# Side-chain replacements in a minibinder against a stonustoxin alpha-like protein

The target is a stonustoxin subunit alpha-like protein from the fish group Eupercaria, possibly a single domain of it.

Target sequence: MASEKKASPFAGKPFTPGEIYDVKKEELTKIAEDLTMDPDTVNNQLTLSQGNKKATNGAWQKYPPRPERFVVHPEVFAKESLKGIHYWEVEWSDTPKESVYVGVAYGSIDRKSGGSCTEFGNNSKSWVFGQTAEPTSEPRLRAYYNGKVWEGPFPSGGCKVVGVLLDWHSSTLSFYKISGTERVALYRFQTKFTEPVYPCFWVGKSGNYVDLRPVS

The site consists mostly of loops and includes target residues Q45, W60, K62, P65, R69, V71, V72, K112 and K205.

Starting minibinder, 66 residues: RSFFSPEESGMDPVDNAELITETFLAYGIITPEQARRGVAELRKNPEIIREQLKDLADLLRFLREQ

Backbone model:
């Protein structure tokens, strides 16, 4: 925890959707998180693999009951709760008609009731960004907090890898499309955090996945 | 695109719903009576799954109404 005063390579730069930032890997490494997903929280729709770095929606898993397990939605937490400045990257499945969301949530979120209180982005304890599509339309980006939705165009050239920047003390959670050394600003939540947050993942059916990758 | 479709699960839809119902019961988010009545209703009227139950949230709501 001595490193909680890390500098962000994005500090002092405005957040303008579509803006391209060329960020040095060594600067990202200073705030990078080596996350794993928590097998005690994973919903039965999701299989964890690759040392708990990948969650795939597929065959129903007969996990033992746990107080911390999400029981309705296809959701999982990272094992680490975070405050301060942290950065991680997620590769997600590239099927054009599937929903996958990534973000953060308070550990106090309801795991069991099955209503909006248990679904990431549909309550005041969770913030997620992802992609979704209707059967008859092009994929869209969406961000959810407390049932409020933002929707935007899918970036040209696609979006296979997303960078997530948490700045807990500055009250922001930011999402970037990763293309080589370039980070393209996609969306930013501006919100006061009152608890430590867990990186979180909502992984829709039909074999979708999220995969925690090393910072590139 | 139903979670319960045989193409998605590789299982009979009613057997799949019963498996998930056992999980809900183990977590105590439905009562034993809701589980019993719900599975019985789905076995009697399996079209409910195809027509009304797209995902686990739908199944939970259905079971709680039993």
């Amino acid at each position: 925890m001595a490193s909680e005063k890390k500098a962000s390579p994005f500090a002092g730069k405005p957040f303008t959707p579509g803006e391209i930032y060329d960020v040095k890997k060594e600067e990202l490494t200073k705030i990078a998180e080596d996350l794993t997903m928590d097998p005690d929280t994973v919903n039965n729709q999701l299989t964890l693999s690759q040392g708990n770095k990948k969650a795939t929606n597929g065959a129903w898993q007969k996990y033992p009951p746990r107080p911390e397990r999400f029981v309705v939605h296809p959701e999982v937490f990272a094992k680490e709760s975070l405050k301060g400045i942290h950065y991680w990257e997620v590769e997600w499945s590239d099927t054009p008609k599937e929903s996958v969301y990534v973000g953060v949530a308070y550990g106090s979120i309801d795991r069991k009731s099955g209503g909006s209180c248990t679904e990431f982005g549909n309550n005041s304890k969770s913030w997620v960004f992802g992609q979704t599509a209707e059967p008859t339309s092009e994929p869209r980006l969406r961000a959810y907090y407390n049932g409020k939705v933002w929707e935007g165009p899918f970036p040209s050239g696609g979006c296979k890898v997303v960078g997530v920047l948490l700045d807990w003390h500055s009250s922001t959670l930011s999402f970037y499309k990763i293309s080589g050394t370039e980070r393209v600003a996609l969306y930013r939540f501006q919100t006061k955090f009152t608890e430590p947050v867990y990186p979180c993942f909502w992984v829709g059916k039909s074999g979708n996945y999220v995969d925690l990758r090393p910072v590139s | 695109r139903s979670f319960f479709s045989p193409e998605e699960s590789g299982m009979d839809p009613v057997d799949n719903a019963e498996l998930i119902t056992e999980t809900f019961l183990a977590y105590g988010i439905i009562t034993p009576e809701q589980a019993r009545r719900g599975v019985a209703e789905l076995r009697k009227n399996p079209e409910i799954i195809r027509e009304q139950l797209k995902d686990l949230a739908d199944l939970l709501r259905f079971l709680r109404e039993q």

All structures and changes in binding described here are predicted, not measured. Each design is made from, and compared with, the parent sequence, meaning the best one so far.

## 1. L19→D/Y27→R

Does predicted binding survive L19→D/Y27→R intact? No, it weakens greatly. In the parent sequence, binder L19 lies against target W60 and K62, while binder Y27 nestles among target P65, R69, V71 and K112. The variant cannot be placed reliably on the target. Charges may suit these packed positions poorly, but neither replacement can be blamed alone.

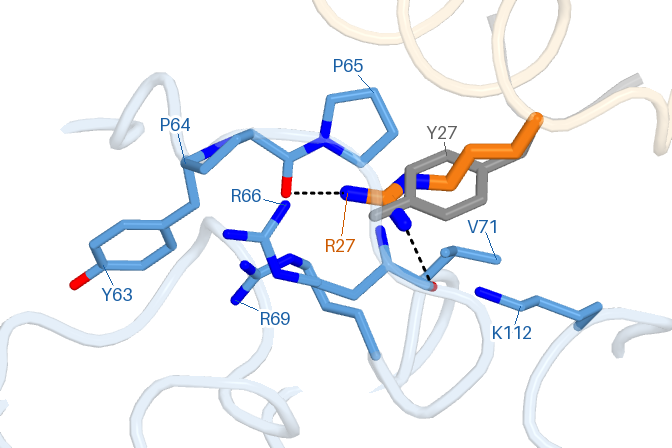
Y27→R near target P65, R69, V71 and K112, with the old side chain gray, the new one orange and target residues blue. Only one of the repeated predictions is pictured each time, with dashes for its possible hydrogen bonds; some don't hold up in repeat predictions, and the text doesn't count them.

## 2. S2→Q/I20→W

Is S2→Q/I20→W a predicted improvement over the parent sequence? No, it is a step backward. Binder position 2 loses only a faint contact with target K205. The tryptophan reaches target N44 and Q45 as well as W60, but binder F3, T23 and L56 all lose touch with W60, which suggests crowding.

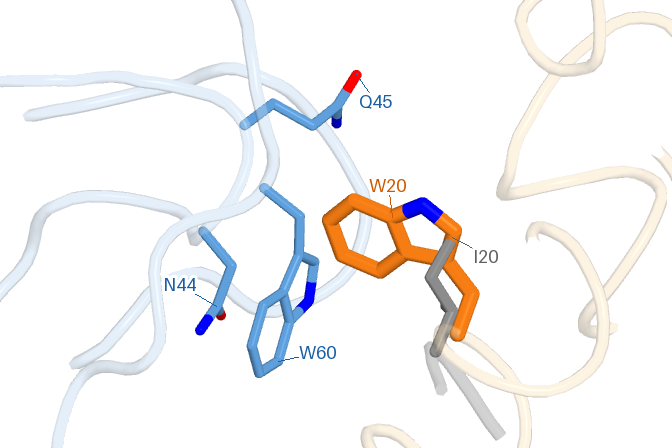
I20→W beside target N44, Q45 and W60.

## 3. I20→Y

Is modelled binding impaired by I20→Y? Yes, it is impaired. Tyrosine still meets target W60, but binder F3 leaves that ring for target K205. New hydrogen bonds, from binder T23 and Y27 to target W60 and N44 respectively, apparently cannot offset the extra bulk.

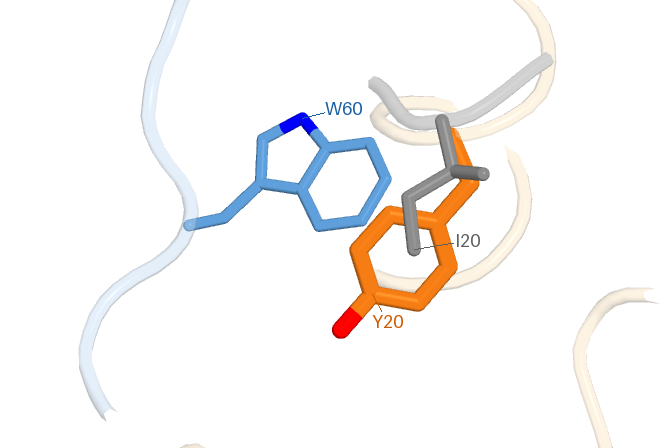
I20→Y beside target W60.

## 4. R1→G

Does R1→G undermine what the parent sequence does well? No, predicted binding keeps pace. Binder R1's backbone hydrogen bond to target K205 gives way to glancing contacts with target E98 and K205, so that bond seems dispensable.

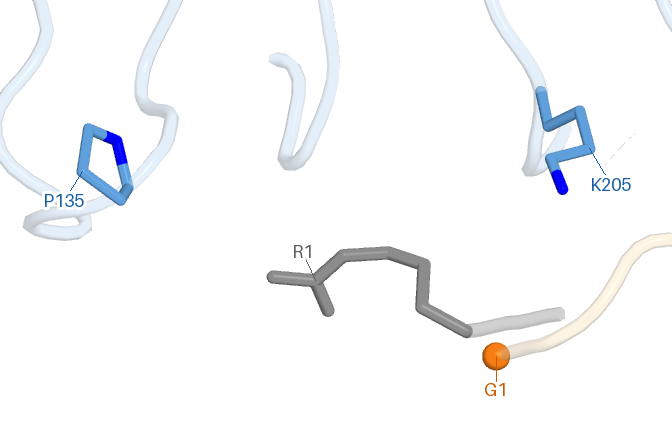
R1→G with target P135 and K205.

## 5. Y27→N

Does computed binding survive Y27→N? Yes, essentially intact. Tyrosine's hydrogen bonds to target R69 and the R66 backbone disappear, but asparagine stays against target P65 and V71 and bonds to K112, perhaps compensating. The binder also shifts, moving its F3 from target Q45 and W60 to E119 and N122. The parent sequence is retained.

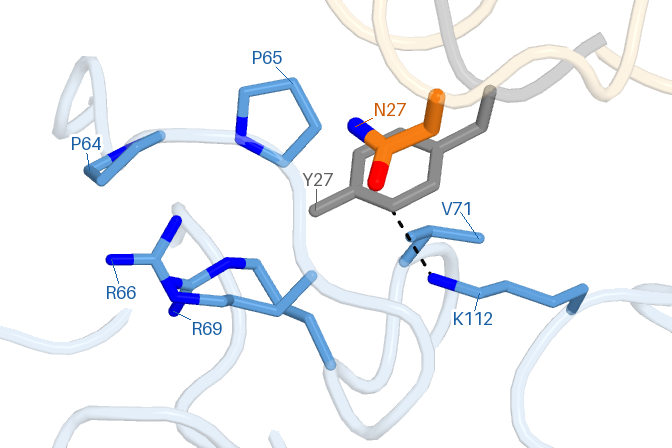
Y27→N among target P65, R66, R69, V71 and K112.

## 6. Y27→I/R64→L

Is Y27→I/R64→L expected to improve binding? No, it is a large step backward. Neither new side chain can supply the old hydrogen bonds, from binder Y27 to target R66 and R69 and from binder R64 to the target's S113 backbone. No trustworthy arrangement of the complex emerges, and the two effects cannot be separated.

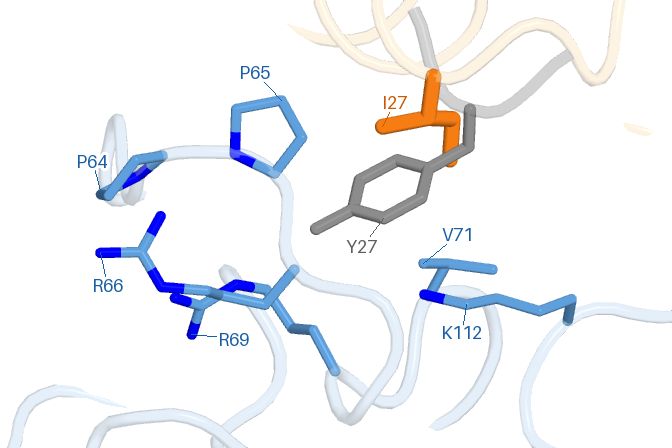
Y27→I with target P65, R69, V71 and K112.

## 7. I20→V

Is predicted binding impaired by I20→V? Not at all; it is enhanced. Both side chains rest on target W60, so the contacts alone do not explain the gain. Valine, one carbon smaller, may fit more comfortably where aromatic residues fare poorly. I20→V joins the parent sequence.

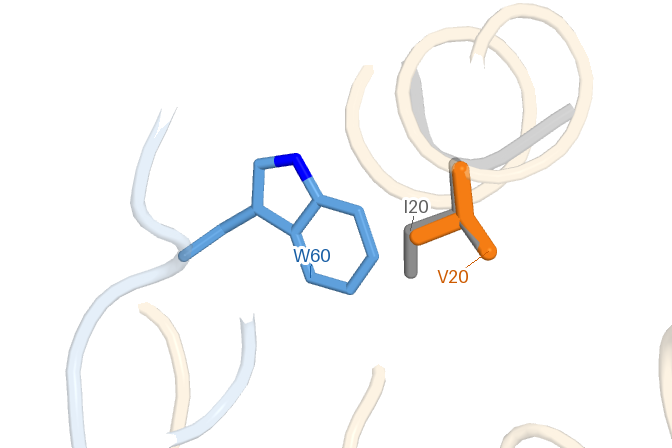
I20→V beside target W60.

## 8. F3→Q/K54→D

Does F3→Q/K54→D undermine the parent sequence's modelled binding? Yes, it does. Binder F3 covers target Q45 and W60, whereas glutamine, in a shifted complex, hydrogen-bonds to target E119 and F120. Binder position 54 loses a marginal contact with target K205, and binder E8 loses its bond to target S206. Lost aromatic packing is a plausible, though not isolated, cause.

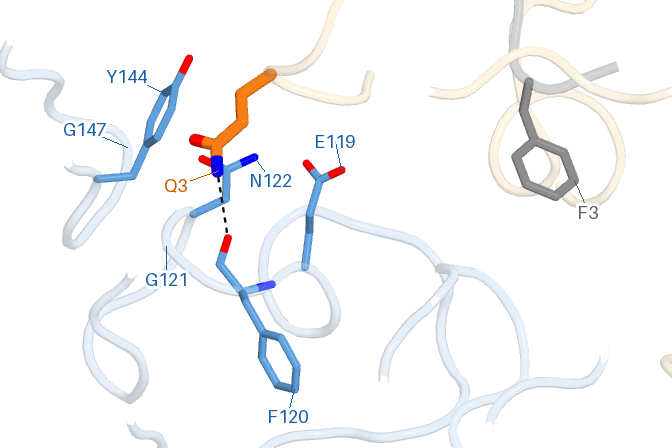
F3→Q near target E119, F120, N122 and Y144, with the old binder laid onto the new pose.

## 9. K44→A/L56→P

Does predicted binding survive K44→A/L56→P intact? Yes, and it improves. Binder position 44 makes no lasting target contact in either form. Proline keeps leucine's contacts with target Q45 and W60 but gives up V72, which binder F24 and L60 now cover. Binder T23 also gains a hydrogen bond to target W60. This repacking may explain the gain, though neither replacement is tested alone. Both are carried forward.

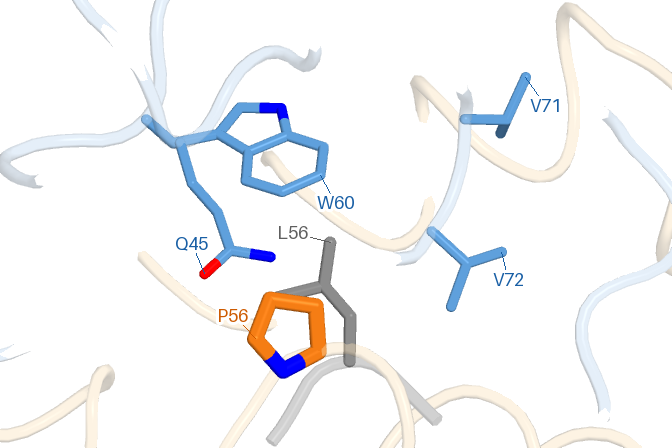
L56→P with target Q45, W60, V71 and V72.

## 10. R1→K

Is R1→K a computed improvement over the parent sequence? No, it is on par. Binder R1 now only grazes target K97 and K205. Lysine keeps the charge and bonds to K205 through its backbone, with no evident benefit.

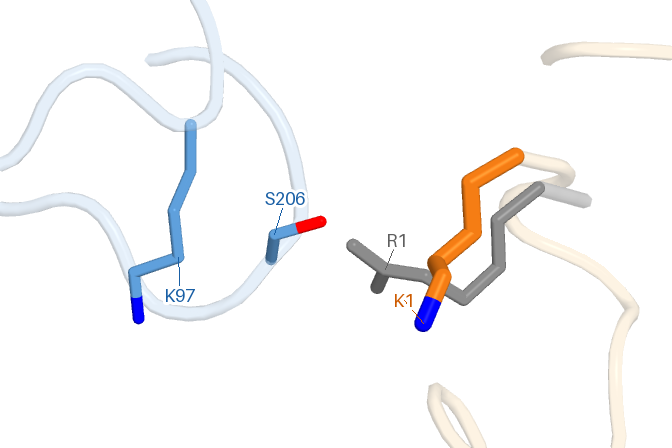
R1→K with target K97 and S206.

## 11. V20→W

Is modelled binding impaired by V20→W? Yes, severely. Tryptophan again spreads beyond target W60 to N44 and Q45, while binder F3 and T23 lose W60 and binder L19 loses target K62. As a lone replacement, it strengthens the inference that bulk here displaces useful neighbours.

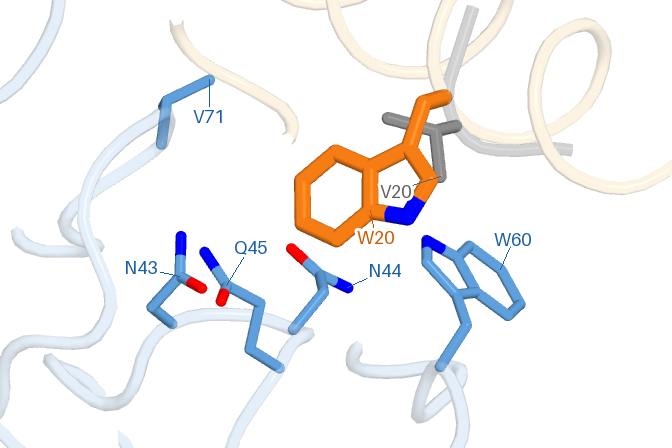
V20→W beside target N44, Q45 and W60.

## 12. F3→Q/P56→I

Does F3→Q/P56→I undermine predicted binding? Yes, greatly. The binder shifts, and its position 3 again abandons target Q45 and W60 for E119, N122 and Y144. Isoleucine reaches target V72, but binder F24 and L60 lose it, and F24 also leaves target V71. Either replacement could contribute.

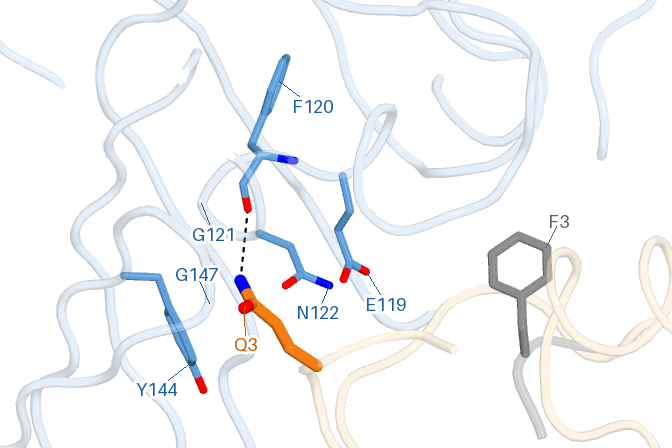
F3→Q near target E119, N122 and Y144, with the old binder superimposed on the new pose.

## 13. Y27→R

Does computed binding survive Y27→R intact? No, it weakens. Arginine preserves contact with target P65, V71 and the R66 backbone, but loses R69. It also brings a positive charge close to target K112, which probably repels it.

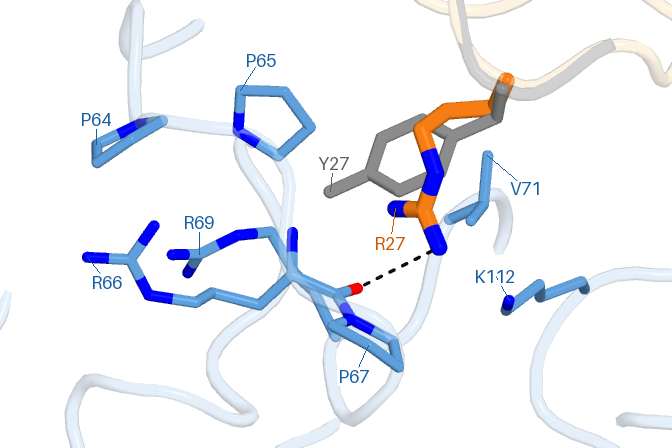
Y27→R among target P65, R66, R69, V71 and K112.

## 14. K54→F

Is K54→F expected to bind better than the parent sequence? No, about equally. Both side chains merely brush target K205, so the ring apparently finds little surface to bury.

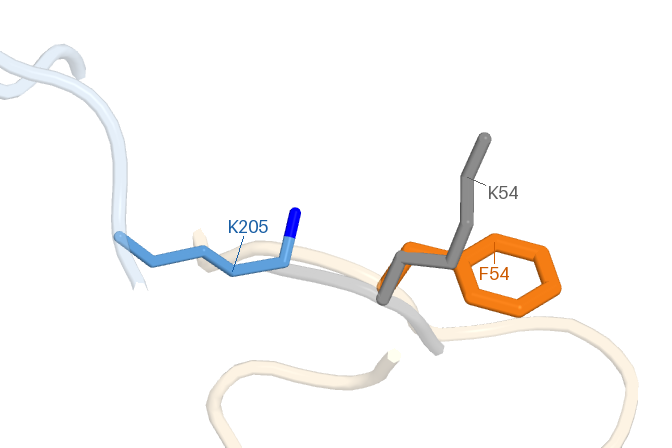
K54→F near target K205.

## 15. S9→V

Is predicted binding impaired by S9→V? No, it is preserved. Valine settles against target A59, which serine only skims. Binder R1 gains a backbone bond to target K205 and binder F24 reaches target W60, yet the added contacts bring no clear advantage, and the replacement is not kept.

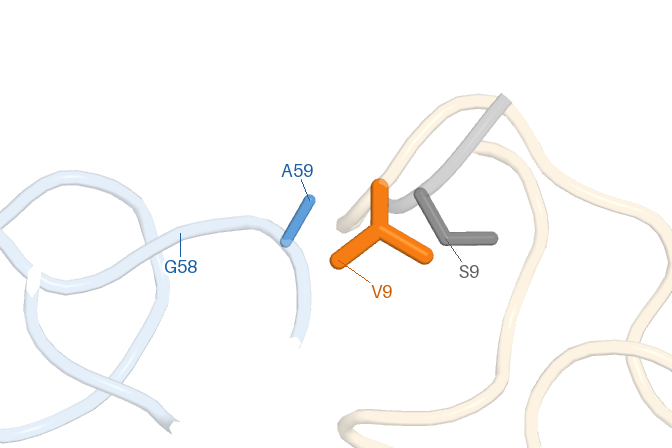
S9→V beside target G58 and A59.

## 16. E8→T/Y27→E

Does E8→T/Y27→E undermine the parent sequence's modelled binding? No, it keeps pace. Binder position 8 loses its hydrogen bond to target S206, and binder F24 leaves target V72. Glutamate at 27 lacks tyrosine's bonds but still touches target P65 and V71, and its salt bridge with K112 may offset the losses.

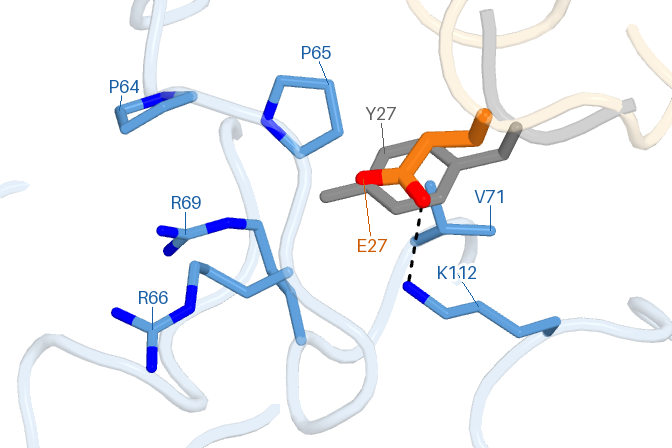
Y27→E among target P65, V71 and K112.

## 17. R1→M

Does predicted binding survive R1→M? Yes, intact. Arginine's faint contacts give way to a backbone hydrogen bond with target K205. With glycine, lysine and methionine all tolerated, this side chain seems to matter little.

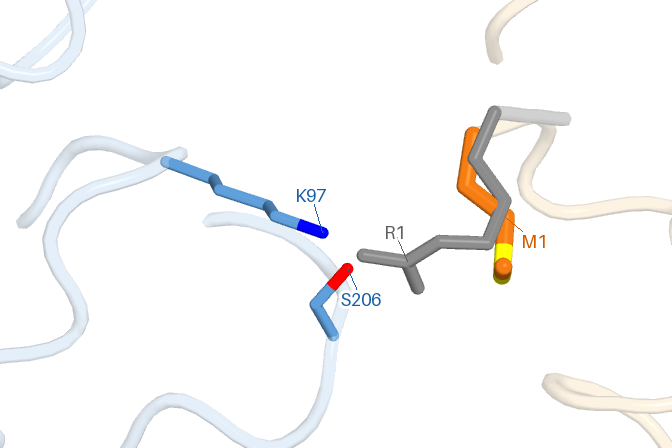
R1→M with target K97 and S206.

## 18. Y27→L

Is Y27→L a predicted improvement over the parent sequence? No, it is a step backward. Of tyrosine's target partners, leucine keeps only V71, and binder F24 moves from target V71 and V72 to W60. A purely hydrophobic side chain appears insufficient in this partly polar pocket.

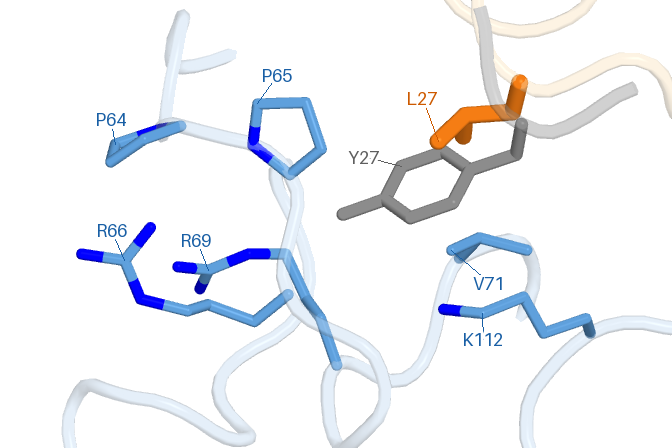
Y27→L among target P65, R69, V71 and K112.

## What the target wants from a binder

The best sequence is design 9, carrying I20→V/K44→A/L56→P, and its predicted binding is far better than that of the start.

Final sequence: RSFFSPEESGMDPVDNAELVTETFLAYGIITPEQARRGVAELRANPEIIREQLKDPADLLRFLREQ

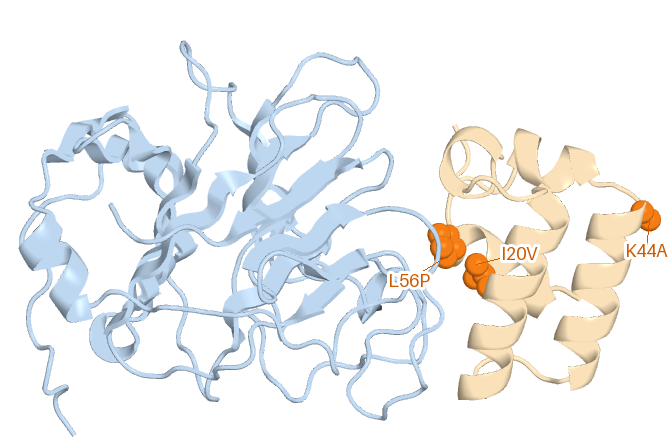
The final complex, with the target pale blue, the binder pale orange and side chains that differ from the start as orange spheres.

The predictions favor a close-fitting cluster around target W60, built from binder F3, L19, V20, T23 and P56, with T23 adding a hydrogen bond. Position 20 does best with a small hydrophobic side chain. Phenylalanine at 3 and proline at 56 also look favorable, although that evidence comes from paired replacements. Alongside them, binder F24 and L60 cover target V72.

At binder position 27, the predictions favor packing against target P65 and V71 combined with a suitable polar interaction. Tyrosine bonds to target R66 and R69, while asparagine, or glutamate in a paired design, does about as well while engaging K112. Binder E8, I29 and R64 complete the interface at target S206, K112 and S113, but none is tested alone. Binder positions 1, 9 and 54 tolerate the single replacements tried.

The predictions argue against large aromatics at 20, against positive or purely hydrophobic side chains at 27 and, less certainly, against aspartate at 19 or glutamine at 3.